Fitting a minibinder to ribosomal protein uS19

The surface this binder covers is rich in arginine. A helix carries several of these positive side chains, and the neighboring loops add another, along with small polar residues and exposed tyrosine rings. The target is small ribosomal subunit protein uS19 from a Candidatus Woesearchaeota archaeon, and the binder is an 86-residue miniprotein that meets it with two helices.

Target sequence: MAKILRWYGKTDEEIKALPFKEFLNFVPSRARRTLQREMTQQQKRLMQKLSTDDRDLKTRSSNVIIVPSMLGKTIKIYNGKEYFPVEINSEMLGHYLGEFVITRKMVTHGSAGLGATKSSRAVSAK

Starting binder: HELTEEEIAALQERLEDLIEFEADLIADMAESFRNFLDAVSDFENAEEFSKEQFDDVITDYEIYQLSVEQYYETRALREAVERLLQ

The two are predicted to dock like this:
């Protein structure tokens, strides 16, 4: 049976429908403060692409916090050589995009490493 | 080993991108370090120990360290490309 991911009891569609102000209530206070500060130029460029529904989502900033508008999209992070794709799911909300970038030699693991964040430990019970 | 004109042009394009990325990483390190210091301040100013705030400090430090690792990797690659173009 495939698991349906829920974030604070919400489906992906419900999360995307949240006003940004309400989303901020569900993230830790430090992420809230970061999201309320003026974005860097790199962050602004990524958010612009998200607002225009651009299919070619790229960033070189590892300190972007994952927000609902990114949900279900694949965002490519530049690592000095190539853009590394990261598929966004609800378990990642409020986390930094850089938490999902691997800087050492890559090992093929499927999704095990991505699910090891603070909010998703139960997934490994399979 | 003599580089062809095509190889020189490719390395120059690569160098320009590495220089830009190196500058972006400096900004990223500054932002992530500020985030880390904010998390430390929150943890130190809490009335009681908070596991959540402690974990935030660790996470923000790890993001800062990731930016630092990327910076030094990018700088090393830029320097190597510069040597090839000498």
């Amino acid at each position: 049976m495939a698991k349906i991911l829920r974030w604070y009891g919400k489906t992906d569609e419900e999360i995307k429908a949240l006003p940004f102000k309400e989303f901020l209530n569900f993230v830790p206070s430090r992420a809230r403060r970061t999201l309320q500060r003026e974005m860097t130029q790199q962050q602004k460029r990524l958010m612009q692409k998200l607002s225009t529904d651009d299919r070619d989502l790229k960033t070189r900033s590892s300190n972007v916090i994952i927000v609902p508008s990114m949900l279900g999209k694949t965002i490519k992070i530049y690592n000095g050589k190539e853009y590394f794709p990261v598929e966004i799911n609800s378990e990642m909300l409020g986390h930094y995009l850089g938490e999902f970038v691997i800087t050492r030699k890559m090992v093929t693991h499927g999704s095990a490493g991505l699910g090891a964040t603070k909010s998703s430990r139960a997934v490994s019970a399979k | 080993h003599e580089l062809t004109e095509e190889e020189i042009a490719a390395l120059q394009e690569r160098l320009e991108d590495l220089i830009e990325f190196e500058a972006d990483l400096i900004a990223d390190m500054a932002e992530s370090f500020r985030n880390f210091l904010d998390a430390v301040s929150d943890f130190e100013n809490a009335e009681e120990f908070s596991k959540e705030q402690f974990d935030d400090v660790i996470t923000d430090y790890e993001i800062y360290q990731l930016s630092v690792e990327q910076y030094y990797e990018t700088r090393a690659l830029r320097e190597a490309v510069e040597r090839l173009l000498q």

All structures and changes in binding here are predictions, not measurements. Each candidate is compared with the parent, the best design so far. Changed residues always belong to the binder, and the partners they touch belong to the target.

The first candidate combines A39L and S67D. A39, on the first helix, grazes the target's R33, and S67, on the second, grazes S62. The pair is predicted to weaken binding. L39 rests against R30 and D67 hydrogen bonds to S62, so the new contacts don't explain the loss.

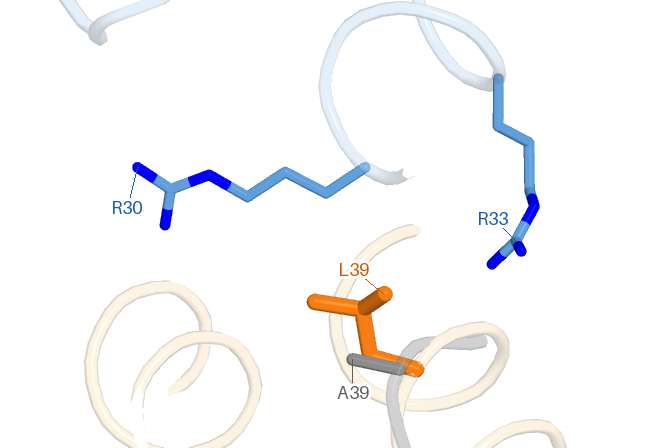
A39L near the target's R30 and R33, with the old side chain gray, the new one orange and target residues blue. Each close-up shows one of several predicted models, with close polar atoms joined by dashes; the discussion ignores those that don't recur across predictions.

Next come R14F, D17F and A39E. R14 hydrogen bonds to Y78 and the G80 backbone, D17 forms a salt bridge with R60, and A39 brushes R33. Grafting these onto the parent leaves its modelled grip about unchanged. F14 has no steady partner, F17 lies against R60 and Y78, and E39 pairs with R33. Gains and losses may cancel.

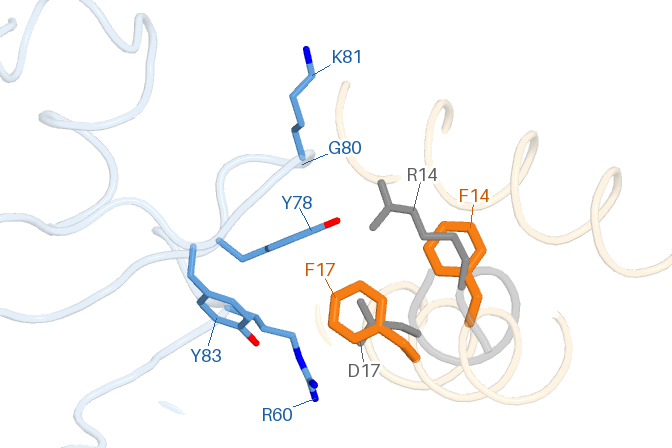
D17F and R14F with the target's R60, Y78 and G80.

R14E removes the same hydrogen-bonding arginine, while D24M replaces another salt bridge partner of R60. Basically, the pair pushes predicted binding upward, and this becomes the parent. E14 makes no lasting contact, but M24 settles against Q42, R60 and S61, and the binder's E20 gains a salt bridge to R45. Methionine's flexible chain may suit the hydrocarbon parts of these polar residues, though the extra negative charge at 14 could help too.

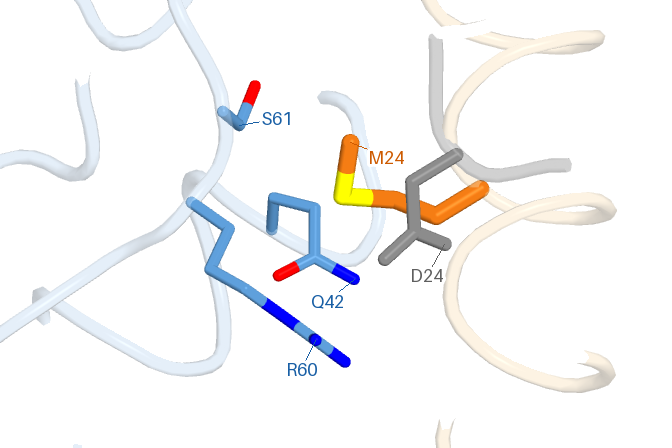
D24M with the target's Q42, R60 and S61.

D28S, N35L and Q70H touch three regions. D28 hydrogen bonds to S61 and N63, N35 to T34 and Y96, and Q70 leans on G80. Together they sharply weaken predicted binding. No reliable bound arrangement emerges. Lost hydrogen bonds are a plausible cause, but no single change can be blamed.

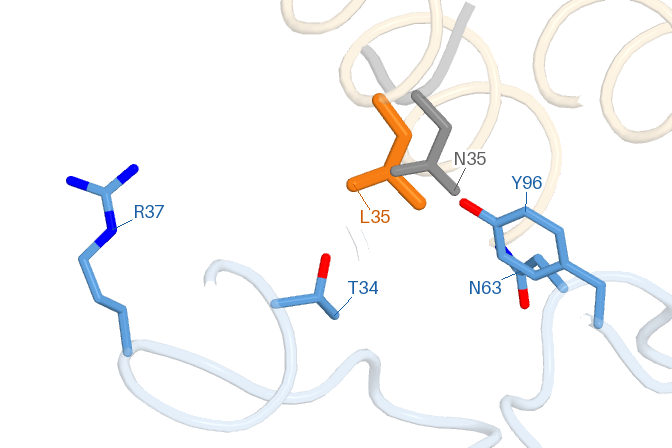
N35L with the target's T34, R37, N63 and Y96.

D17E lengthens an acid paired with R60, and R34K swaps a positive residue lying against the similarly charged R37. The modelled grip loosens greatly. K34 keeps its predecessor's contacts, but E17 loses R60 and the binder shifts. Keeping a charge, it seems, doesn't guarantee keeping a salt bridge.

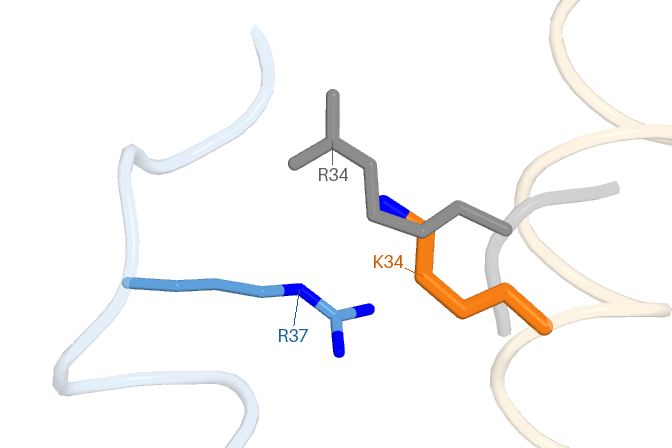
R34K beside the target's R37.

The next candidate carries F21R, D28E and R34Q. F21 rests on R60 and Y78, D28 holds S61 and N63, and R34 lies along R37. Computed binding drops steeply. R21 puts a positive charge beside R60, E28 still bonds to the loop, and Q34 scarcely reaches R37. The binder moves, perhaps through repulsion at 21 or the longer acid at 28.

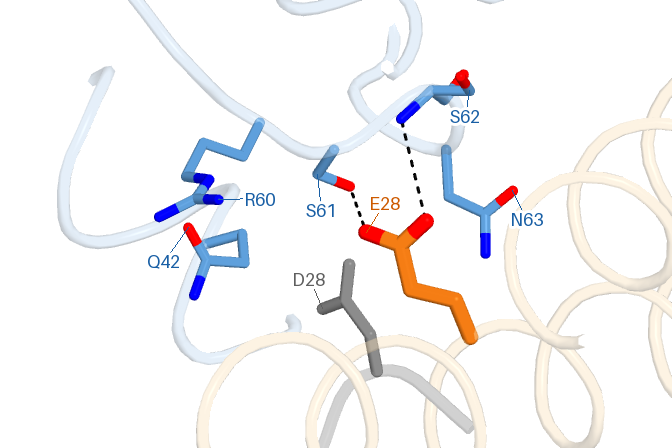
D28E with the target's R60, S61, S62 and N63.

D17K reverses the charge facing R60, and I63V shortens a side chain nestled against Y96, G98 and I102. These are predicted to weaken binding greatly. K17 finds no steady partner, and V63 trades its old neighbors for E99. Both the lost salt bridge and the thinner packing probably count.

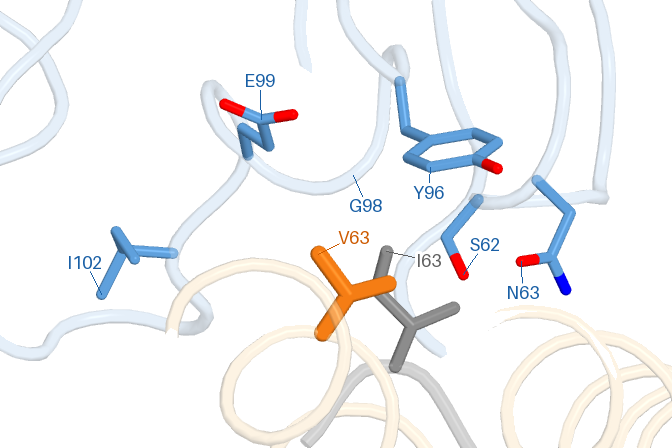
I63V with the target's Y96, G98, E99 and I102.

F21D removes the ring on R60 and Y78, while D38Y removes an acid paired with R33. Grafting them onto the parent loosens its predicted grip severely. D21 forms salt bridges with R45 and R60, and Y38 lies on R33, but the binder shifts and D17 and M24 both lose R60. New charge pairs apparently can't make up for the disturbed fit.

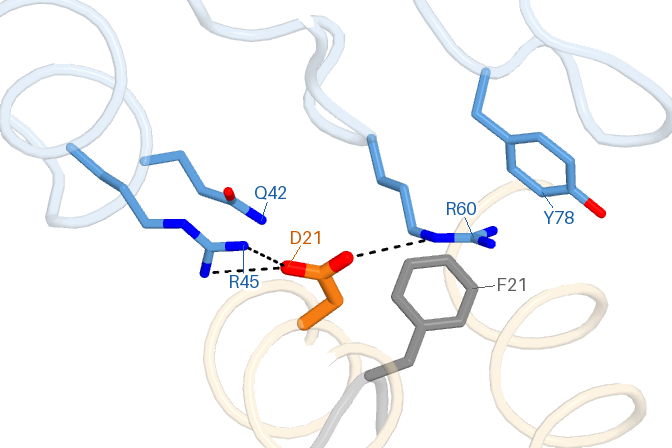
F21D with the target's R45, R60 and Y78.

S32V enlarges a residue that skims N63, and E52Q neutralizes one with no steady contact. The pair pushes computed binding downward. V32 presses on N63 and Q52 grazes P28, while the binder shifts and its D28 loses some hold on S61 and N63. The branched valine may crowd that loop.

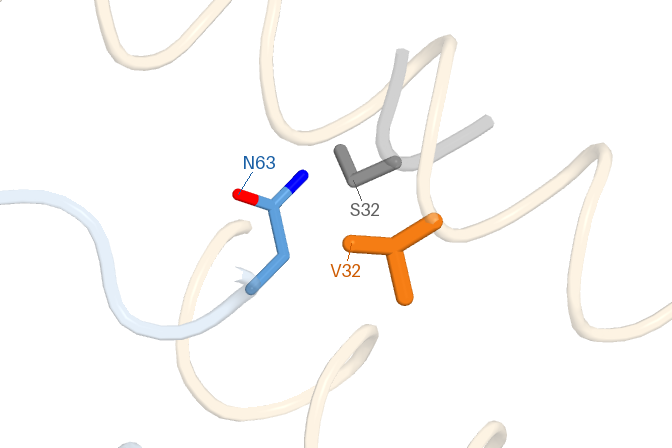
S32V beside the target's N63.

D28L replaces the aspartate bonded to S61 and N63, and L66V trims a residue only brushing S62 and I102. Predicted binding weakens drastically, with no trustworthy placement of the binder. Leucine's side chain cannot hydrogen bond, and with the serine and glutamate results this suggests that both aspartate's chemistry and its reach matter, although position 28 never changes alone.

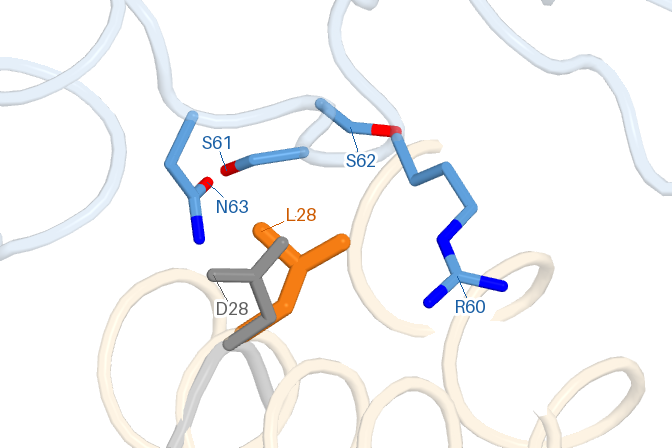
D28L laid onto the parent's pose, with the target's R60, S61, S62 and N63.

D17G and I63V revisit the R60 salt bridge and the packing around Y96, joined by E69L at a position with no stable partner. The modelled grip becomes far looser, and again no dependable complex forms. Beyond the contacts removed, glycine may destabilize the first helix.

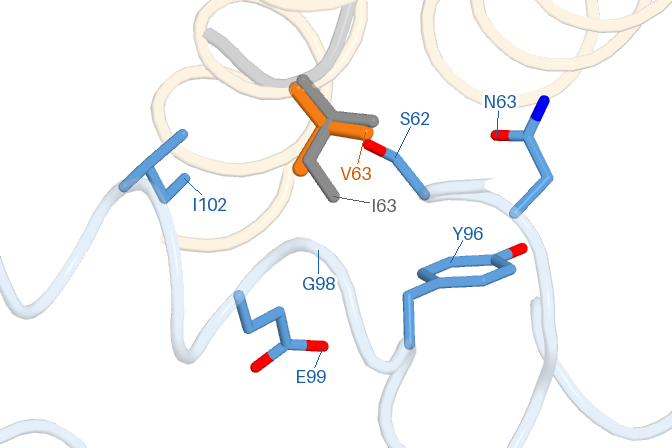
I63V laid onto the parent's pose, with the target's Y96, G98 and I102.

F21L swaps the ring on R60 and Y78 for a branched chain, and E69D shortens that partnerless acid. Basically, predicted binding goes down. D69 still has no partner, while L21 keeps R60 but loses Y78, and the binder slides. Greasiness alone may not replace a flat ring here.

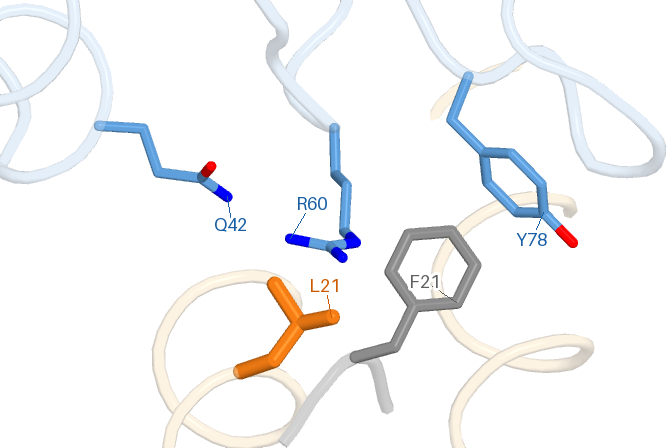
F21L with the target's Q42, R60 and Y78.

F21Y adds a hydroxyl to that ring, and L66F enlarges the leucine grazing S62 and I102. The pair improves predicted binding and becomes the parent. Y21 retains R60 and Y78, while F66 spreads across N79, G80 and I102. The broader packing is a likely contributor, though tyrosine may share the credit.

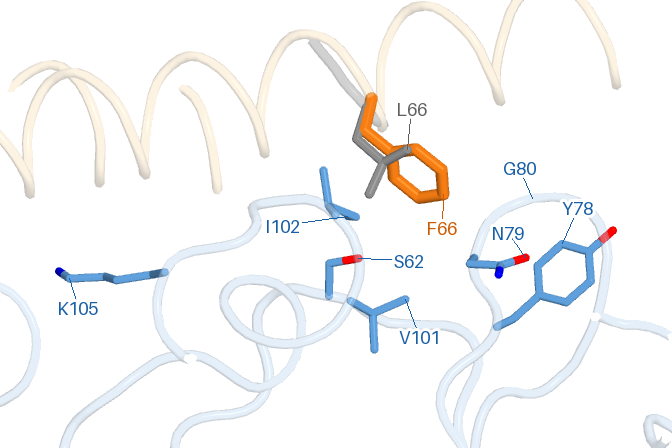
L66F with the target's N79, G80 and I102.

F66L takes that ring off N79, G80 and I102, and Q70R lengthens a residue just touching Y78 and G80. Grafting them onto the parent loosens its computed grip. R70 lies on N79 and G80 and bonds to the N79 backbone, but L66 only skims S62. Arginine apparently doesn't repay the lost packing in this setting.

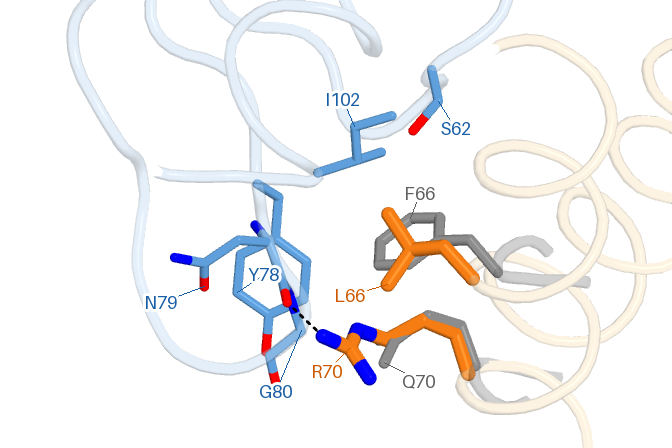
F66L and Q70R with the target's N79, G80 and I102.

The same F66L and Q70R now come with S67N, replacing a serine without steady contacts. This pushes predicted binding upward, and all three carry forward. N67 hydrogen bonds to N63, while R70 now bonds to S62 and the Y78 backbone. Only S67N separates this candidate from the previous one, so it earns the credit in this background, perhaps by seating the second helix so that R70 finds better partners.

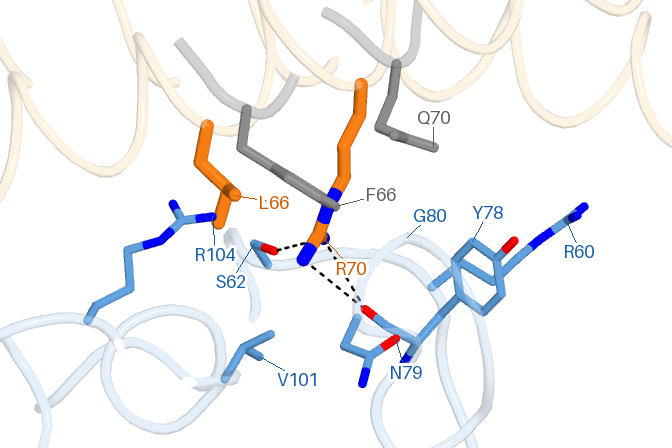
F66L and Q70R with the target's S62, Y78 and N79.

E62A removes an acid with no steady partner, and N67D alters the amide bonded to N63. The pair greatly weakens predicted binding. A62 touches I102, D67 switches to S62, and the binder's T59 and D60 lose contacts with Y96. Aspartate at 67 also appeared in the first candidate, hinting that this site prefers an amide, which can donate hydrogen bonds as well as accept them.

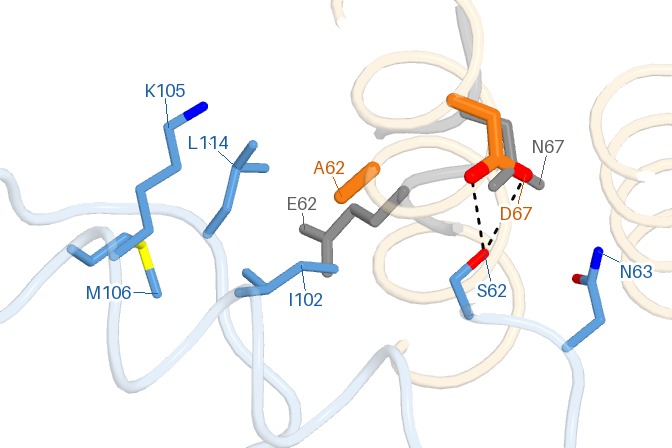
N67D and E62A with the target's S62, N63 and I102.

F33Y changes a residue without steady target contact, while D60Q neutralizes an acid bonded to R30 and Y96. The modelled grip stays about the same, so the parent stands. Y33 remains uninvolved and Q60 still rests on Y96. The binder's D42 picks up a salt bridge to R30, possibly compensating.

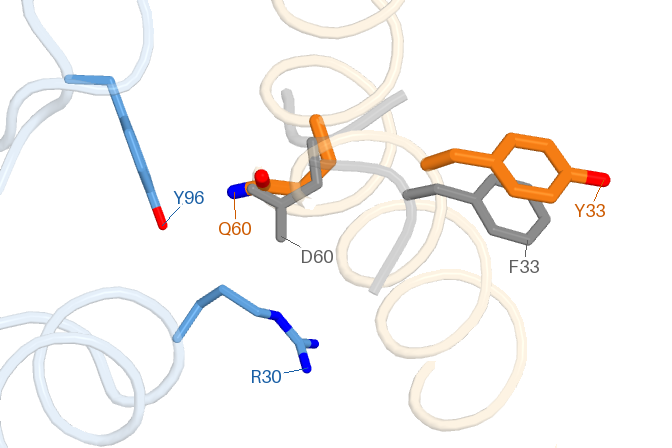
D60Q and F33Y with the target's R30 and Y96.

The best design overall carries R14E, F21Y, D24M, S67N and Q70R, with position 66 back to leucine. It is predicted to bind far better than the start, with a confidently modelled interface.

Final binder: HELTEEEIAALQEELEDLIEYEAMLIADMAESFRNFLDAVSDFENAEEFSKEQFDDVITDYEIYQLNVERYYETRALREAVERLLQ

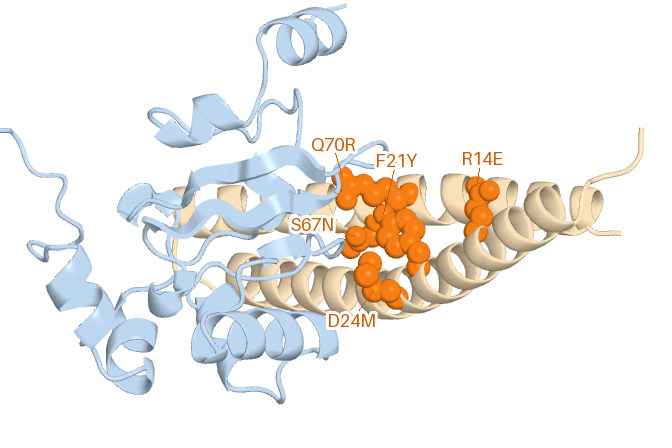
The final complex, with the target pale blue, the binder pale orange and side chains that differ from the start as orange spheres.

For this target, the predictions favor acids facing the arginines: binder D17 against R60, D38 and D42 against R33, and D56 against R30, where D60 appears more negotiable. Around the target's R60 they also favor packing, from an aromatic ring at binder position 21 and methionine at 24. Isoleucine at 63 covers the target's Y96 and G98, with N35 hydrogen bonding nearby. The target's S61 to N63 stretch suits precisely placed polar groups: aspartate at 28, asparagine at 67 and, alongside that asparagine, arginine at 70.

Most changes were tested in groups, so the cautions are tentative. The predictions argue against losing the ring at 21, replacing D28, shortening I63, putting aspartate at 67, or giving up the R60 contact at 17 with nothing in its place.